Edits to an 87-residue minibinder at a mixed greasy and charged site on an NTF2 family protein

The target is a nuclear transport factor 2 family protein from Weeksellaceae. The chemical problem at this site is one of contrast. Aromatic and aliphatic side chains form a greasy surface that water covers poorly, while lysines and glutamates alternate along a neighboring strand. A binder has to cover the first without leaving the second unanswered. All structures here are computed models, and every effect on binding is likewise a calculated interface score, not a laboratory measurement.

Target sequence: MHKKDSATFHRLFHENPMVWVGVIKNGSQRKRLEKDPGNTKNYFSDTYKNFFRYIMEQGSKKEKFENIRIINDDVVASITFNYSFLEKNTVNNWGIEYWHLIKAEGKWEIVSVIYSYENAVYFPKPK

Starting binder sequence: AAAARPLPLDGDGDPPRFVIELTFPIPPGGDLDPDDAELLQILAEALFPFAAPAARRPPKRRRVRVYRDPDGDRVTIRVEVEFTPER

Predicted starting complex, target first:
């Protein structure tokens, strides 16, 4: 049974320090540098709140998680998967993603999200 | 979750919605481990904030569906969240 409790949903993304970092793969980073040589950083940080703002602001967005592997012992968990992020049913970017969770006060909370990023315009998702 | 793009300025005519699909292999006729199913469900819901700092309103509707692919060797959990349009 799924609760429609907004307070429970908020607790899944703990307000304390949380790692949310994406690393741009070499091919896509090279394409970014070709368009603007000043784009020397190959990573995104502090994207948690920007991500949620982005998904609520317009249009249909979808994220697919595949090849999911989960390891847990009732109080900590790691989840790894292949992701693809779609806008209007078109893959925009893809990569691998790692989540680490803890069970804090009886509720699972995500404490880190780390992912790789490939721009699907230049490097389409395999298969 | 990889929201590396700037916020878009253009909207379409449809209400904003976000869909997560989680797909994992299973043996034909098999079931998920209950602990894995619980974590996957939490994961699917964790990406749909109701009152995150960027959100001005709670989502209008949330729907969860589970289905098996036509080959019967994968299960997909689909979580759909519809947001109230701004007026």
């Amino acid at each position: 049974m799924h609760k429609k409790d907004s307070a429970t949903f908020h607790r899944l993304f703990h307000e304390n320090p949380m790692v949310w970092v994406g690393v741009i793969k070499n091919g896509s980073q090279r394409k970014r540098l070709e368009k603007d040589p000043g784009n020397t950083k190959n990573y995104f940080s502090d994207t948690y709140k920007n991500f949620f703002r982005y998904i609520m602001e317009q249009g249909s967005k979808k994220e697919k998680f595949e090849n999911i592997r989960i390891i847990n012992d009732d109080v900590v968990a790691s989840i790894t998967f292949n992701y693809s992020f779609l806008e209007k049913n078109t893959v925009n970017n893809w990569g691998i993603e790692y989540w680490h969770l803890i069970k804090a006060e009886g509720k699972w909370e995500i404490v880190s999200v780390i992912y790789s990023y490939e721009n699907a315009v230049y490097f389409p998702k395999p298969k | 979750a990889a929201a590396a793009r700037p916020l878009p300025l253009d909207g379409d005519g449809d209400p904003p919605r976000f869909v997560i699909e989680l797909t994992f292999p299973i043996p034909p006729g098999g079931d998920l481990d209950p602990d894995d199913a619980e974590l996957l469900q939490i994961l699917a819901e964790a990406l749909f904030p109701f009152a995150a700092p960027a959100a001005r309103r709670p989502p209008k509707r949330r729907r969860v569906r589970v289905y098996r692919d036509p080959d019967g060797d994968r299960v997909t959990i689909r979580v759909e969240v519809e947001f109230t349009p701004e007026r």

In the starting model, the binder's first strand (R17 to F24) pairs with the target strand running from K61 to F65. Its first helix lays L39, L40 and L43 over target residues that include I70, I79, W99 and W108. Each design below is compared with the current lead, which at first is the starting binder.

Design 1. The edit is L to R at position 47, on the binder's first helix. L47 rests on the target's F65 and W99. Predicted affinity increases, and R47 is carried forward in the new current lead. R47 now lies against the target's F51 and forms a salt bridge with its E63. A likely reason is charge: arginine can answer an acidic residue that leucine cannot.

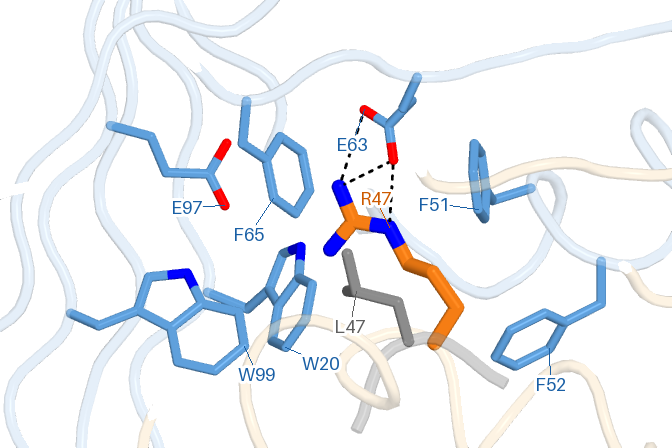
Close-up of L to R at position 47, with the old side chain in gray, the new one in orange and target residues in blue, including E63, F65, E97 and W99. Only one of the repeated predictions is pictured each time, with dashes for its possible hydrogen bonds; the description keeps to bonds found in a majority of the models.

Design 2. The edit is E to Q at position 21, on the binder's first strand. E21 lies along the target's K62 and forms a salt bridge with it, while its backbone pairs with E63 and F65. Predicted binding is essentially unchanged, so E21 stays. Q21 keeps the backbone pairing and replaces the salt bridge with a hydrogen bond to K62. Its polar, neutral side chain probably remains compatible with the lysine.

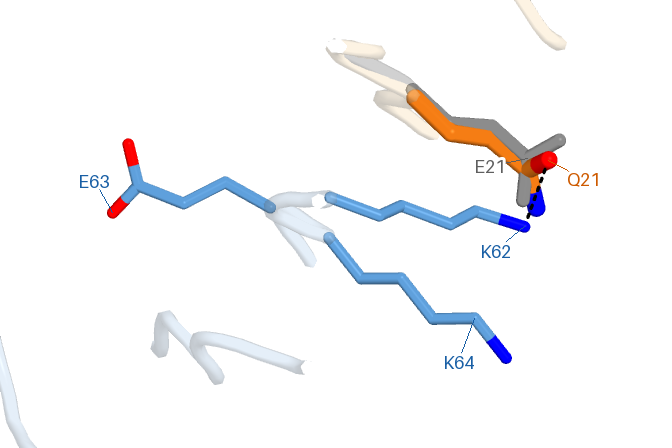
Close-up of E to Q at position 21, with target residues K62, E63 and K64.

Design 3. The edit is L to K at position 22, next along the same strand. L22 sits against the target's F65 and I68. The design ranks far lower than the current lead, and L22 is retained. The model no longer settles on a reliable placement for the binder, so no new contacts can be read. A positive charge facing two greasy residues is the probable difficulty.

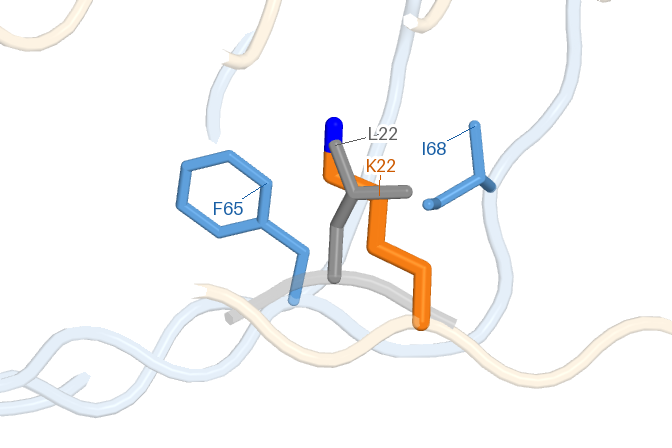
Close-up of L to K at position 22, with target residues F65 and I68.

Design 4. Position 22 is edited again, this time L to F, against the same F65 and I68. This gives a predicted loss, and the current lead stands. F22 still covers both residues and also reaches W99, but the binder shifts, and F24 gives up its contact with I70. Greasy character is kept here, so the larger size of phenylalanine is the more likely problem.

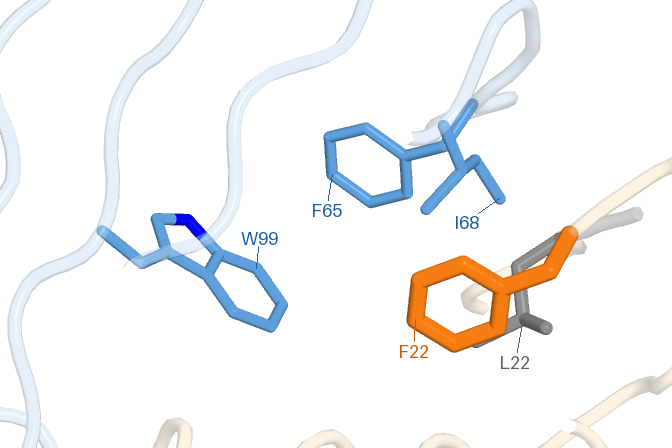
Close-up of L to F at position 22, with target residues F65, I68 and W99.

Design 5. Two edits are made together on the first strand: E to R at position 21 and F to Y at position 24. E21 holds its salt bridge with the target's K62, and F24 covers I68 and I70. The pair scores below the current lead, and neither edit is kept. R21 retains only its backbone pairing with E63 and F65, while Y24 still covers both isoleucines. A positive side chain near K62 may be unfavorable, but this design alone cannot separate the two edits.

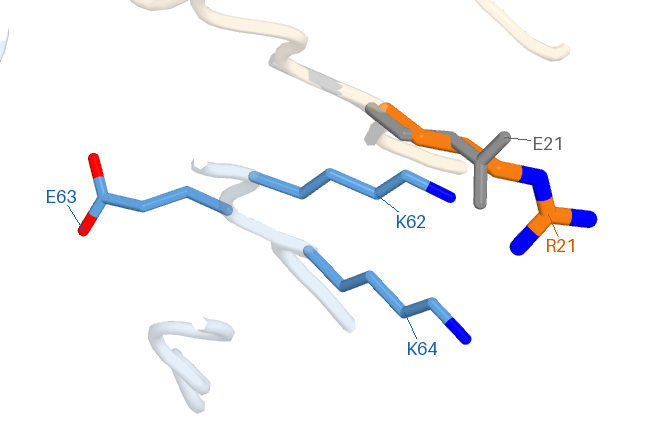
Close-up of E to R at position 21, with target residues K62, E63 and K64.

Design 6. Two edits are again combined: P to L at position 16, in the loop before the first strand, and D to V at position 35, at the start of the first helix. P16 touches the target's M56 and E57; D35 only grazes N72. Predicted binding is improved, and L16 and V35 both join R47 in the current lead. L16 now rests on G59, the backbone of R17 gains a hydrogen bond to S60, and V35 lightly meets N72, D74 and W108. Removing a charge near W108 may help, though the share owed to each edit is unknown.

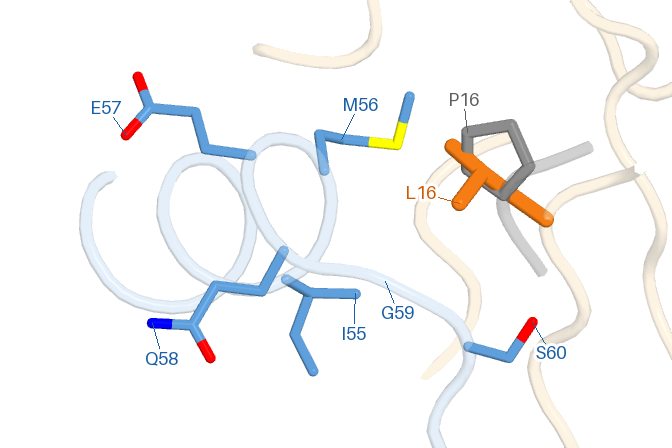
Close-up of P to L at position 16, with target residues I55, M56, E57, Q58, G59 and S60.

Design 7. The edit is P to R at position 49, toward the far end of the first helix, where P49 touches the target's M56. It ranks level with the current lead, and P49 remains. R49 reaches F9 and L12 instead, and the neighboring F50 gains contacts with F9, F13 and Y48, while A51 and A52 lose theirs with F9. These gains and losses may roughly offset each other.

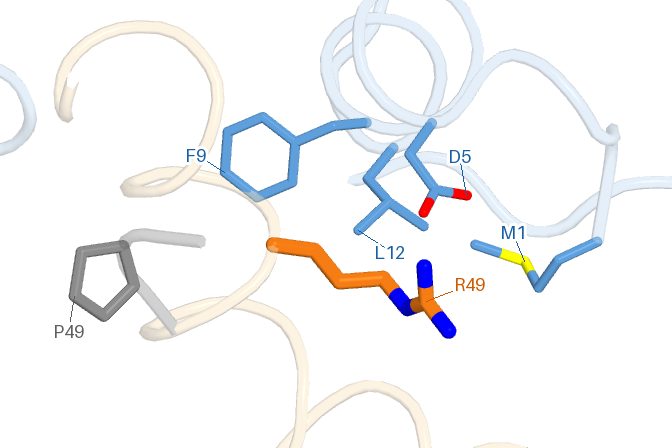
Close-up of P to R at position 49, with the old binder laid onto the new pose and target residues M1, D5, F9 and L12.

Design 8. The edit is L to F at position 43, in the middle of the first helix. L43 is set among the target's F65, F81 and W99. Predicted affinity decreases sharply, and L43 is kept. No dependable placement of the binder emerges, so the new side chain's contacts are unknown. The added bulk of phenylalanine may be too much for a spot already lined with aromatic rings.

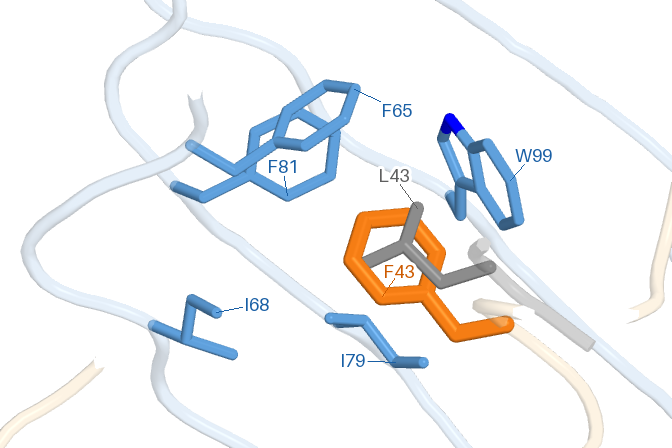
Close-up of L to F at position 43, with target residues F65, I68, I79, F81 and W99.

Design 9. The edit is F to K at position 48, on the first helix, where F48 makes only slight contact with the target's F9. The result is a predicted loss, and F48 stays. K48 finds no lasting partner on the target, and contacts of A51 and A52 with F9, and of I20 with E63, also disappear. Exchanging a greasy ring for a charge may weaken this edge, although such a light original contact explains the drop only in part.

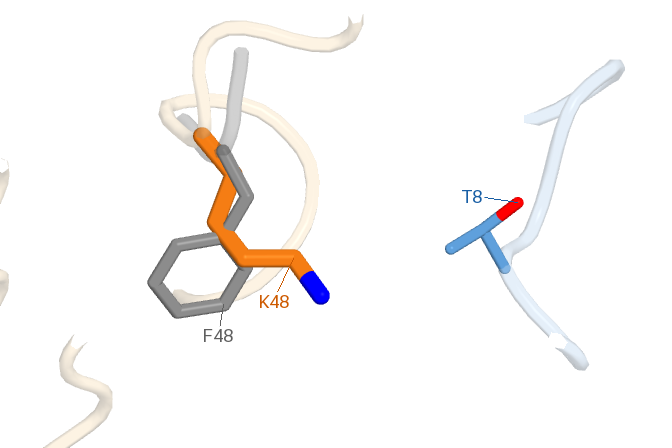
Close-up of F to K at position 48, with target residue T8.

Design 10. The edit is A to Q at position 51, further along the first helix, where A51 touches the target's F9. Predicted binding is unchanged, within the resolution of the ranking, and A51 is retained. Q51 merely brushes F9, while P49 loses M56 and A52 loses F9. The contacts do not show what compensates for these losses.

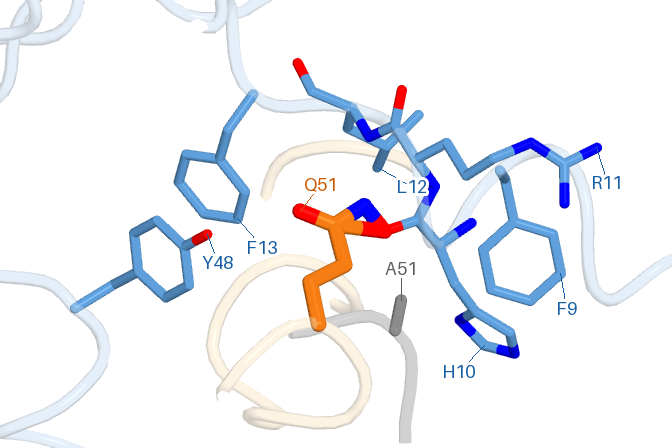
Close-up of A to Q at position 51, with the old binder laid onto the new pose and target residues F9, H10, R11, L12, F13 and Y48.

Design 11. The edit is F to Y at position 24, now made by itself. F24 covers the target's I68 and I70. The design scores about level with the current lead, which keeps F24. Y24 covers the same two isoleucines, probably because it preserves the aromatic ring. This makes R21 the likelier source of the loss in design 5, though the lead has changed since then.

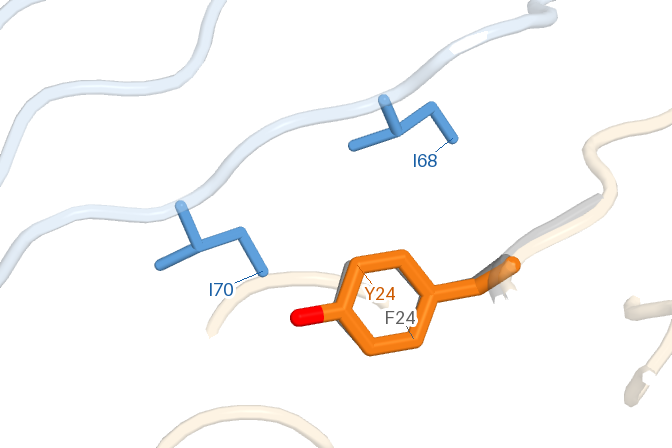
Close-up of F to Y at position 24, with target residues I68 and I70.

Design 12. The edit is P to E at position 53, near the end of the first helix, where P53 touches the target's F9, H10 and Y48. It ranks higher than the current lead, and E53 is carried forward. E53 itself has no lasting contact with the target. The binder shifts, bringing L16 onto S60, R47 onto F52 and P49 onto F9, while F18 leaves I55. The gain may come through this resettling, but the contacts do not establish why.

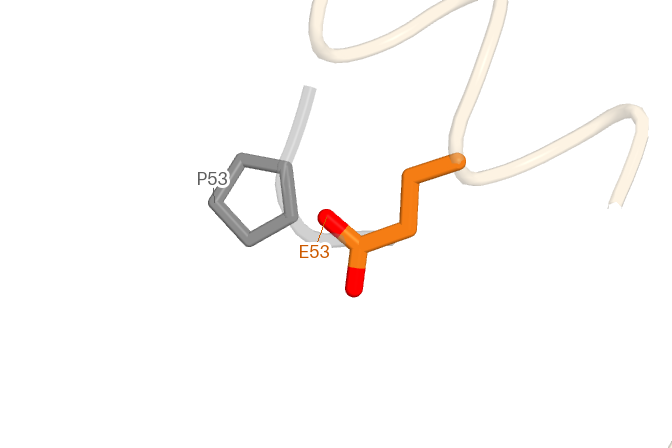
Close-up of P to E at position 53, with the old binder laid onto the new pose and no target residue close enough to be drawn.

Design 13. The edit is L to I at position 40, on the first helix, where L40 covers the target's I68 and I70. Predicted binding is reduced, and L40 remains. I40 keeps I70 but loses I68. The binder shifts, and although T23 gains backbone pairing with N67 and I68, L16 and R17 lose their contacts around G59 and S60. Isoleucine is just as greasy, so the poorer coverage is a better explanation than any change in polarity.

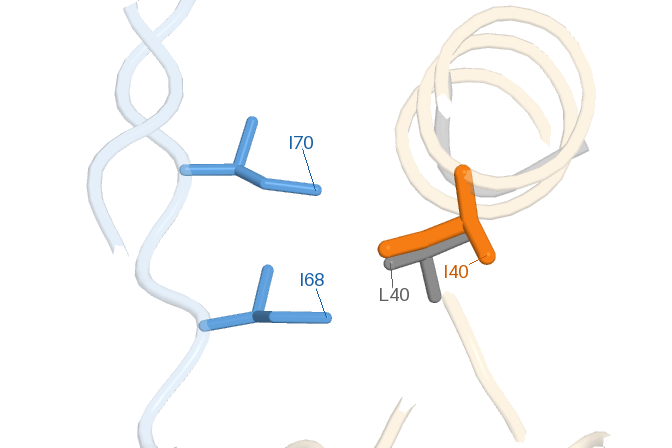
Close-up of L to I at position 40, with target residues I68 and I70.

Design 14. The edit is Q to H at position 41, beside L40 on the first helix. Q41 has no lasting contact with the target. Predicted affinity increases, and H41 enters the current lead. H41 has no lasting contact either, and I42 even loses its touch on L12. Nothing in the interface accounts for the gain.

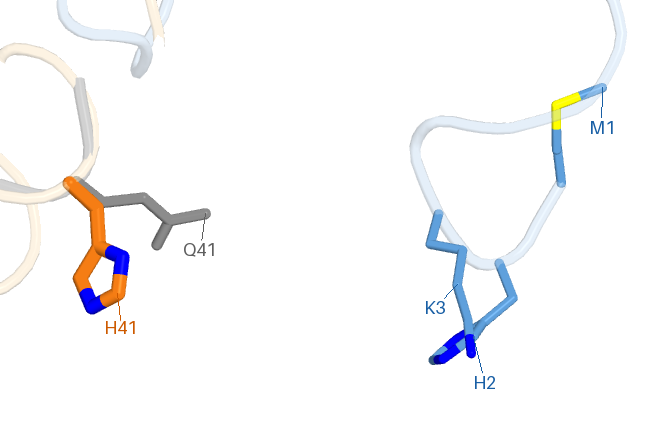
Close-up of Q to H at position 41, with target residues M1, H2 and K3.

Design 15. The edit is L to P at position 22, where L22 still covers the target's F65 and I68. The design falls far below the current lead, and L22 is kept. The model again gives no trustworthy placement. Proline cannot donate a backbone hydrogen bond and fits poorly within a strand, which probably matters where the binder pairs edge to edge with the target.

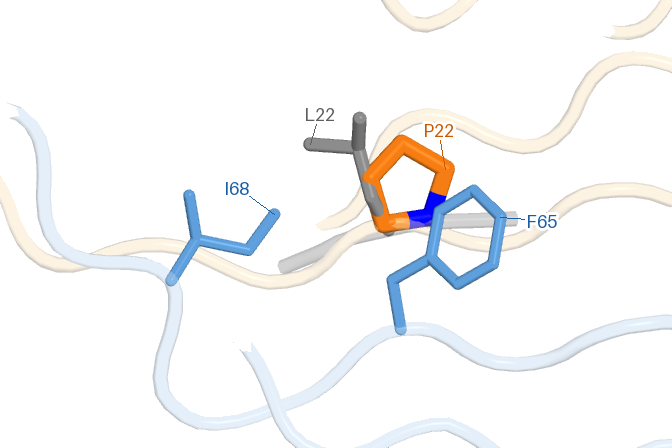
Close-up of L to P at position 22, with target residues F65 and I68.

Design 16. The edit is F to I at position 24, where F24 covers the target's I68 and I70. It ranks lower than the current lead, and F24 stays. I24 keeps I68 but loses I70, and L39 also leaves I70, despite new contacts from V35 to W108 and from D36 to N72. The smaller side chain, without a ring, probably covers the isoleucine pair less fully.

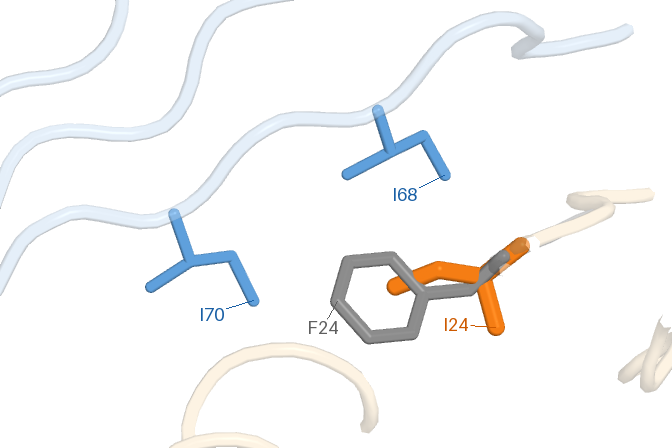
Close-up of F to I at position 24, with target residues I68 and I70.

The best design overall is design 14, which carries L16, V35, H41, R47 and E53. It scores far above the starting binder, and its predicted interface is confident. In this model R47 forms salt bridges with both E63 and E97 of the target while lying against W20, F52 and F65.

Final binder sequence: AAAARPLPLDGDGDPLRFVIELTFPIPPGGDLDPVDAELLHILAEARFPFAAEAARRPPKRRRVRVYRDPDGDRVTIRVEVEFTPER

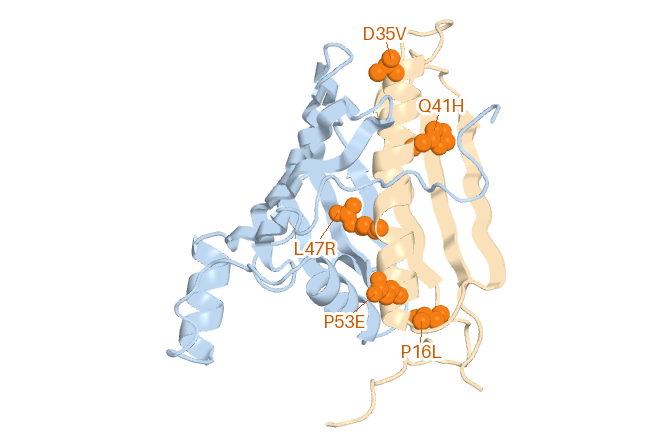
The whole final complex, with the target in pale blue, the binder in pale orange and the side chains that differ from the start as orange spheres.

What this target wants from a binder, as far as the predictions show, is a close-fitting greasy center with charge placed at its margin. The center is carried by binder positions 22, 24, 40 and 43, facing F65, I68, I70, F81 and W99. Leucine is favored at 22, 40 and 43: lysine, phenylalanine and proline all lose at 22, isoleucine loses at 40, and phenylalanine loses heavily at 43. Position 24 favors an aromatic ring, with phenylalanine and tyrosine about equal and isoleucine worse.

Around that center, the predictions favor arginine at 47, near the acidic E63 and E97. Position 21, beside K62, accepts glutamate or glutamine; arginine there looks unwise, though it was tried only together with Y24. Leucine at 16 and valine at 35 are favored as a pair, with their separate contributions unresolved. Phenylalanine is preferred to lysine at 48, while 49 and 51 tolerate the polar replacements tried. Glutamate at 53 and histidine at 41 are also favored, but without direct contacts to explain them, they are weaker guides to general rules. The main things to avoid are charge or extra bulk in the greasy center, and proline in the pairing strand at position 22.